# Shaping a minibinder against TsaE

The target is TsaE from Legionellales, a protein involved in making the tRNA modification threonylcarbamoyladenosine. Its site combines a stretch of strands with neighbouring loops and part of a helix.

Target sequence: MTVQSYYLADENDTMALAFRLASCLTFPLTLTLSGEIGAGKTSFMRSLLRALGVTGAIKSPTFSLVESYQCQDLSIHHFDLYRIHDEAELDYIGFREFFTGRSFCCIEWPERAPHSLVHVDIHGLLAMKGDGRLMSLYASTVAGEAILTCLADQQ

The 87-residue binder meets this site with two helices.

Starting binder sequence: NKLEGYRANLDINVKVLEQFVKVLKQLKENGASKDEIDSQAILIKEWIKVIVKILEYAEEDLDNEELIEEFEEIIEEFEEVLEELLQ

Predicted structure:
Amino acid sequence: MTVQSYYLADENDTMALAFRLASCLTFPLTLTLSGEIGAGKTSFMRSLLRALGVTGAIKSPTFSLVESYQCQDLSIHHFDLYRIHDEAELDYIGFREFFTGRSFCCIEWPERAPHSLVHVDIHGLLAMKGDGRLMSLYASTVAGEAILTCLADQQ
Amino acid sequence: NKLEGYRANLDINVKVLEQFVKVLKQLKENGASKDEIDSQAILIKEWIKVIVKILEYAEEDLDNEELIEEFEEIIEEFEEVLEELLQ
């Protein structure tokens, strides 16, 4: 298993990486993104959703916990777990049901659900470096590895 | 249950950290630039913070000091290895 790393000099680089990743995604899939507040996790996720064909308003899930979208037969669920107080809150929203069918679950702040997130395909970390960002990606499933190989081949 | 979930999550994150460190060792062996080495070190430090955050939640949610001590020791070992690699 290998880690891939990408330097993102500005927002255009962030968008370009998100569009390249989107072109490689297969479903169902679960992707998590860690990183400090202000590292650009929400901006990256927004670009990814746009690349997958989400056209309307893209709402931040920071206060709502989850925002969901439908693209043809693909269900997209964008979570931000930063504000949950108790992991049991996920049970109240039927968290497990979001991972069924042809779905893409993208989750910011996965650290807040340490025992509810048992199957993740791709782990991302977004970090600051000077005025830019570093994105690292690690796959923990066969599906995730194939996606990251696709992504690396597009450089 | 909760303990098994925390342990599984922490174990996966430690595996990821091991790969970040393996890449850093390879970069140094191959004579990579300072900028590449610094970038990898940033990623290792940030991933350690992810593990620390999970441990903080585990400490609040579990009464299992042995788990906390186990992973705190693992983190210290990674920090020592990182310090040595950056000399």

Every structure and outcome here is a computational prediction, and none comes from an experiment. Each round changes the parent, meaning the best binder so far, and only improvements are carried forward. Residues belong to the binder unless marked as the target's.

## The target's helix and adjoining loop

Q: What is the predicted effect of N9S on binding?

A: Neutral. N9, in helix 1, rests against target P114 and hydrogen-bonds to its backbone. The shorter serine keeps only the packing, which suggests the bond is dispensable. The parent stays.

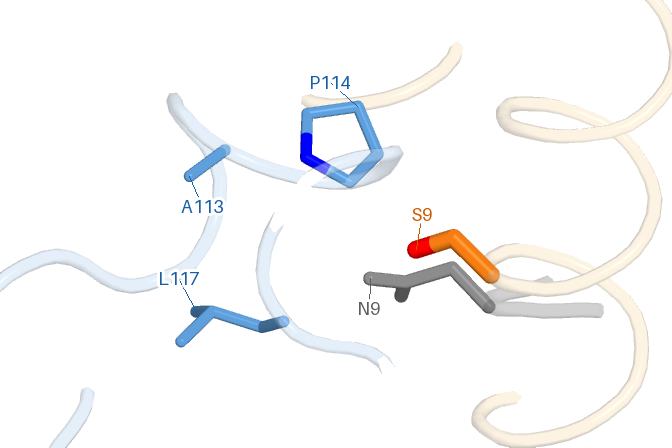
N9S near target A113, P114 and L117, with the old side chain gray, the new one orange and target residues blue. Here and below, any dashes link polar atoms that lie close in one sampled model; the description keeps to bonds found in a majority of the models.

Q: Would V50Y with Y57E be a gain or a loss?

A: A large predicted loss. In helix 2, V50 and Y57 both lie against target E111, and Y57 also packs and hydrogen-bonds with target R112. The variant cannot be placed reliably. Crowding at 50 or repulsion between E57 and target E111 could be responsible.

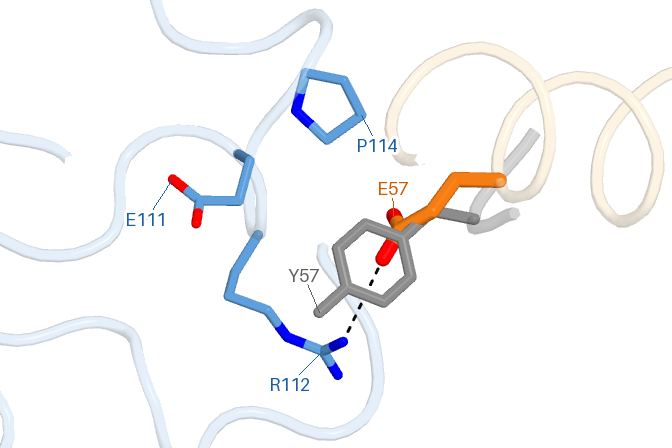
Y57E beside target E111, R112 and P114.

Q: Suppose I42V and Y57R go in together. What happens to binding?

A: Predicted binding decreases sharply, and no dependable arrangement emerges. Valine shortens a side chain that touched target K129 and L134, while arginine replaces a ring with positive charge near target R112. Either could hurt.

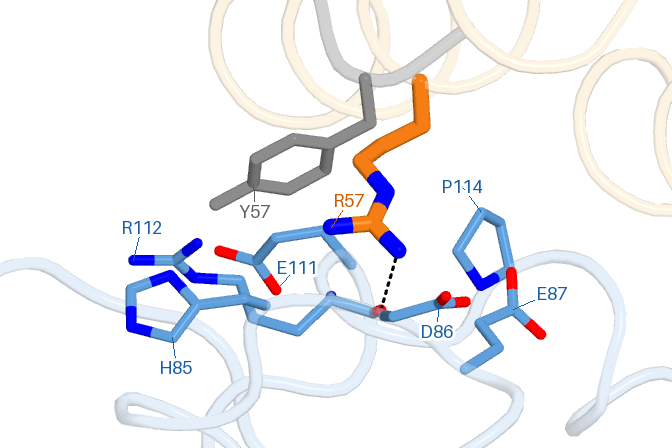
Y57R among target H85, D86, E87, E111 and R112.

## Along the binder's second helix

Q: What is the predicted effect of S39D with K53I?

A: Positive, and both enter the parent. Aspartate turns serine's hydrogen bond to target K129 into a salt bridge and still touches target L134, although D35 loses its backbone hydrogen bond to that lysine. I53 lies against target E111, as K53 did. Charge pairing and nonpolar packing may both contribute, but their shares cannot be separated.

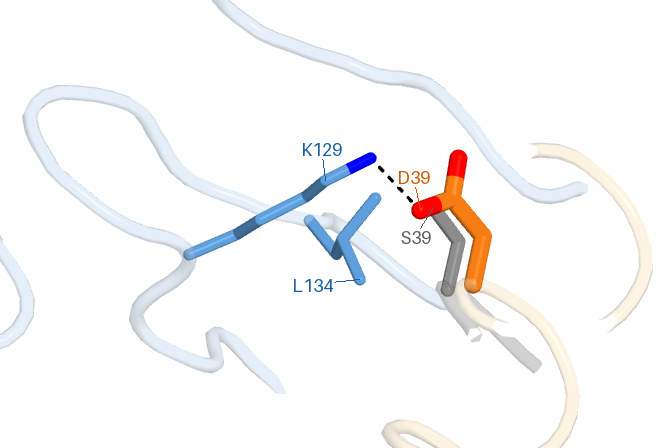
S39D beside target K129 and L134.

Q: Is L43Y with Y57R a gain or a loss?

A: A large predicted loss, with no trustworthy placement. L43 sits against target L134 and S136, where tyrosine may be too bulky. Y57R has now appeared in two poor pairs, making it suspect without isolating it.

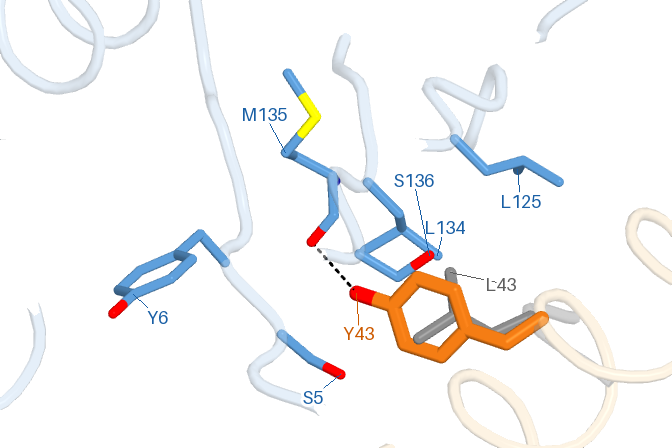
L43Y near target S5, L125, L134 and S136.

Q: If D39F is introduced, what happens to binding?

A: Modelled binding falls steeply, and the binder's position becomes uncertain. Phenylalanine cannot replace the salt bridge to target K129, and its ring probably fits poorly where the smaller serine and aspartate sit against target L134.

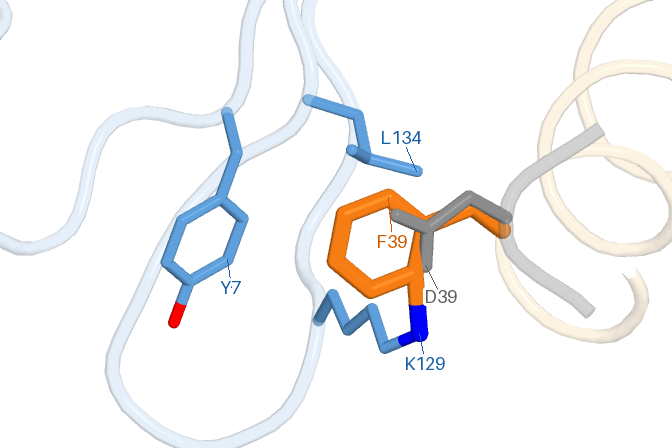
D39F near target Y7, K129 and L134.

Q: What effect does L43R have?

A: A strongly negative one in the prediction, which finds no reliable fit. Leucine offers a nonpolar surface to target L134 and S136. Arginine would likely bury an unpaired charge against these strands.

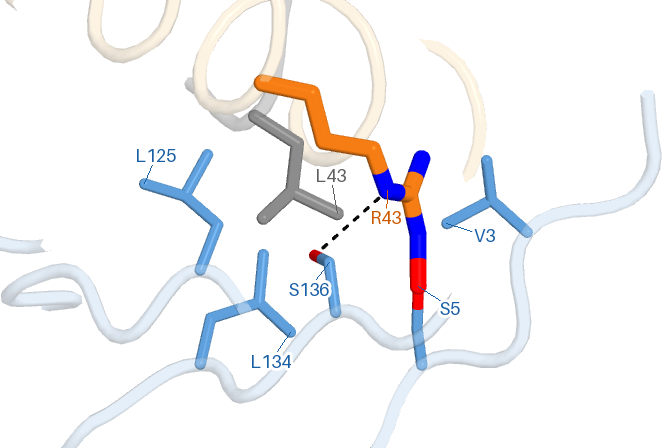
L43R facing target V3, L125, L134 and S136.

Q: Would I54Q be a gain or a loss?

A: A large predicted loss. I54 leans on target E111, whereas the glutamine variant has no well-defined placement. Trading a branched hydrocarbon for an amide may weaken packing against the target or within the binder.

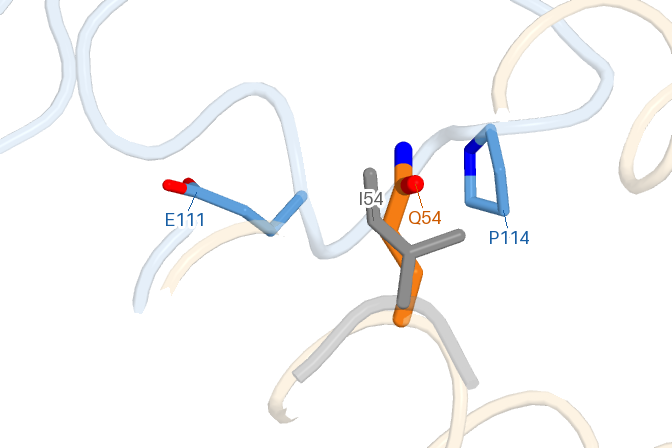
I54Q beside target E111 and P114.

## Across the target's strands and helix

Q: With V16I introduced, what happens to binding?

A: Predicted binding increases, and I16 joins the parent. Valine, in helix 1, touches target Y138, while isoleucine also reaches target H123. The extra carbon apparently lets one side chain span both rings on the strands.

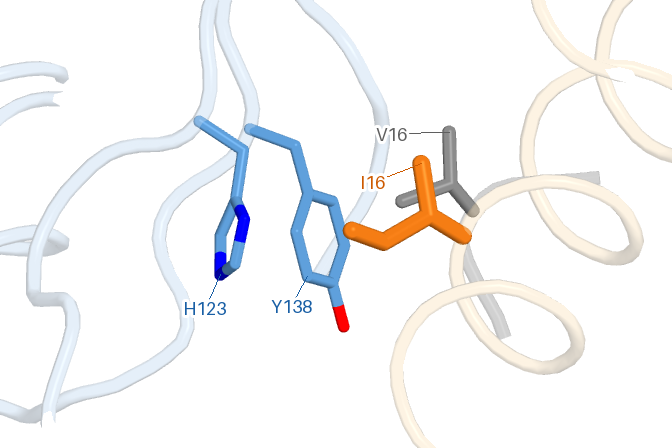
V16I beside target H123 and Y138.

Q: What is the computed effect of I54K?

A: Neutral, so I54 stays. Lysine keeps the contact with target E111, while Q19, I42 and E46 pick up target V3, K129 and A127, respectively. Its long hydrocarbon stem and a charge complementary to glutamate may explain why it is tolerated where glutamine is not.

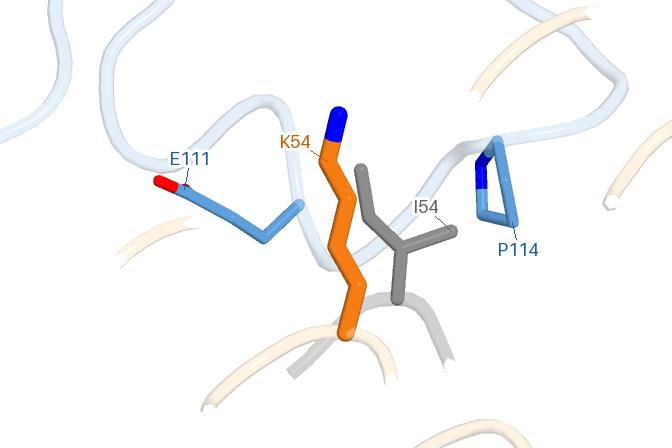
I54K beside target E111 and P114.

Q: Is I16P with D39S a gain or a loss?

A: A large predicted loss. Proline keeps target Y138 but loses target H123, and serine trades the salt bridge with target K129 for a hydrogen bond. Other contacts shift both ways, with I12 reaching target H123 and I54 leaving target E111. Proline may also distort helix 1, though neither change is tested alone.

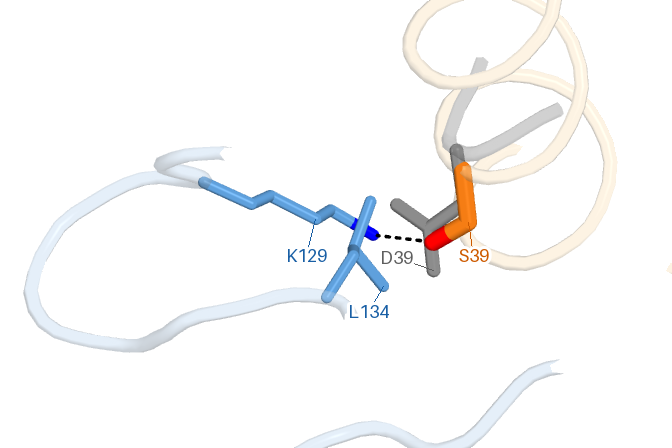
D39S beside target K129 and L134.

Q: Suppose F20L and Y57W are introduced. What happens to binding?

A: Predicted binding stays put, and so does the parent. At 20, leucine retains target V3 but gives up target S136. At 57, tryptophan loses target E111 and the hydrogen bond to target R112, yet lies against target H85, R112 and P114. New packing may offset the losses, suggesting that another aromatic ring can serve here.

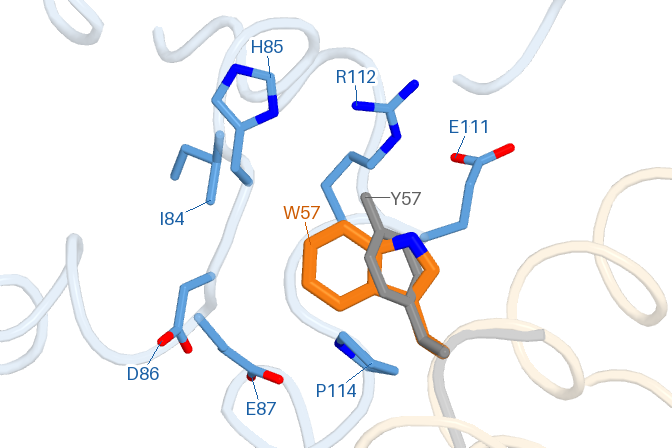
Y57W among target H85, E111, R112 and P114.

Q: What is the predicted effect of I16V with D38E?

A: Negative. Valine gives up target H123, although W47 gains that residue and target G124. Neither acid at 38 holds a lasting contact. Position 16 is the likelier cause, since the opposite change helps on its own.

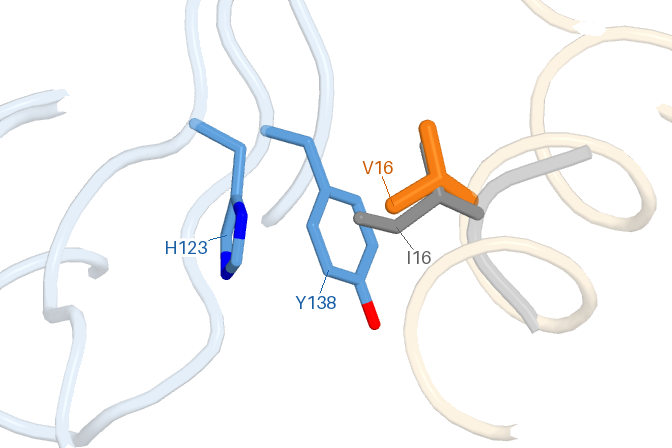
I16V beside target H123 and Y138.

Q: Would N9S with W47Q be a gain or a loss?

A: A predicted gain, and both carry forward. S9 again drops the hydrogen bond to target P114. Q47 only grazes target L125, where tryptophan packed, and F20 now meets that leucine. I42 and E46 gain target K129 and A127, while Y57 loses its hydrogen bond to target R112. Since N9S alone is neutral on an earlier parent, W47Q probably matters more, perhaps because removing bulk lets its neighbours settle.

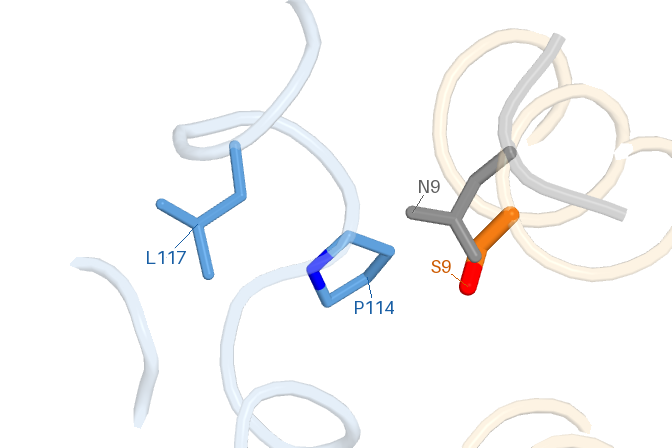
N9S near target P114 and L117.

Q: If I12V and I54A go in, what happens to binding?

A: Expected binding decreases. V12 only brushes target H123, which I12 packed against, and A54 no longer holds target E111. I53 and Y57 lose their contacts with target W109, though Y57 regains its bond to target R112. Both shorter side chains plausibly leave gaps.

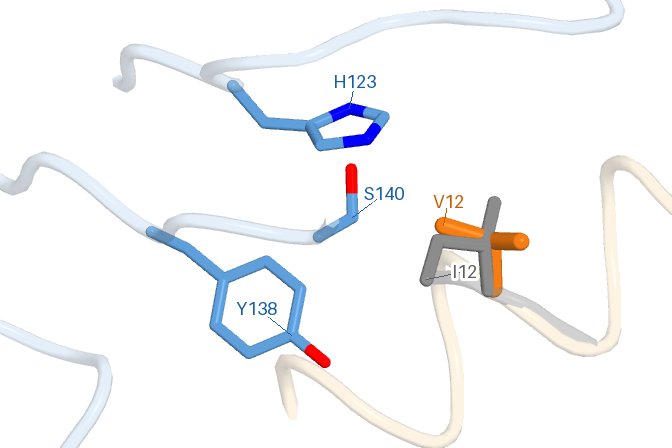
I12V near target H123, Y138 and S140.

## The binder's amino terminus

Q: What is the modelled effect of N1S?

A: Neutral, so the parent stands. N1 scarcely reaches target H115, while S1 makes a backbone hydrogen bond with it. A bond at a flexible chain end is probably worth little.

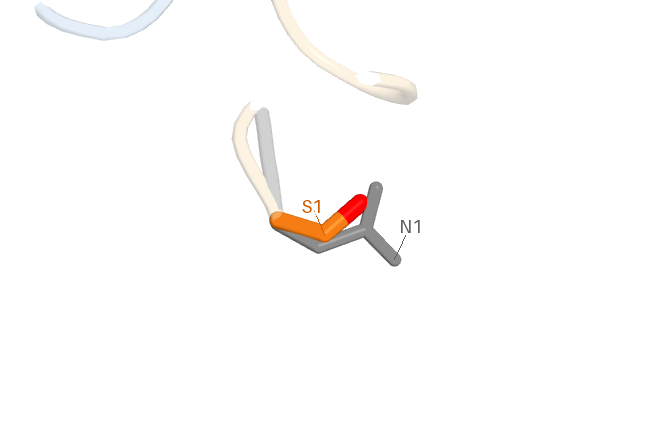
N1S, with no target residue near enough to be drawn.

Q: Is G5N a gain or a loss?

A: A predicted loss. Glycine only skims target P114 and H115. Asparagine hydrogen-bonds to the backbone of target H115 and packs against it and target V118. Farther away, I54 gains target P114, I53 loses target W109, and Y57 switches its hydrogen bond from target W109 to target R112. The added side chain may nudge the binder into a poorer overall fit.

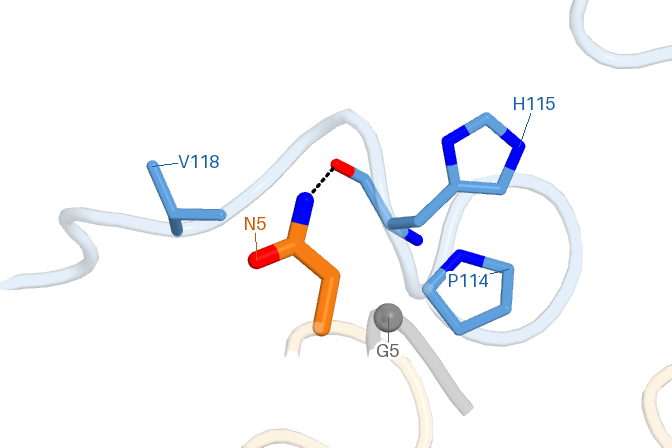
G5N beside target P114, H115 and V118.

## The whole interface

The best design carries N9S, V16I, S39D, W47Q and K53I. It is predicted to be far better than the start, with a confidently modelled interface.

Final binder sequence: NKLEGYRASLDINVKILEQFVKVLKQLKENGASKDEIDDQAILIKEQIKVIVIILEYAEEDLDNEELIEEFEEIIEEFEEVLEELLQ

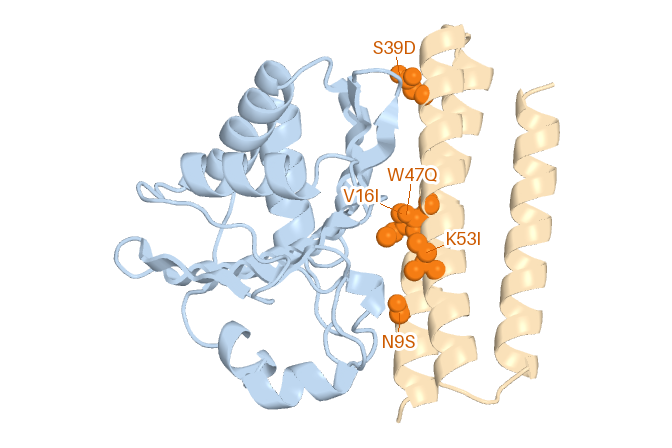
The final complex, with the target pale blue, the binder pale orange and side chains that differ from the start as orange spheres.

Over the strands, the predictions favor closely fitted nonpolar side chains: I12 and I16 on target H123, I16 also on target Y138, F20 on target V3 and L125, and I42 and L43 on target L134. At 47, glutamine appears preferable to tryptophan. Charge pairs accompany this packing, D39 with target K129 and K49 with target E36.

Around target W109, E111 and R112, the predictions favor V50, I53, isoleucine or lysine at 54, and an aromatic ring at 57. They argue against phenylalanine at 39, arginine at 43, glutamine at 54 and asparagine at 5. Paired changes also cast doubt on charge at 57, proline at 16, tyrosine at 43 or 50, and shorter side chains at 12 and 54. Hydrogen bonds to the target's P114 and H115 loop bring no predicted benefit by themselves.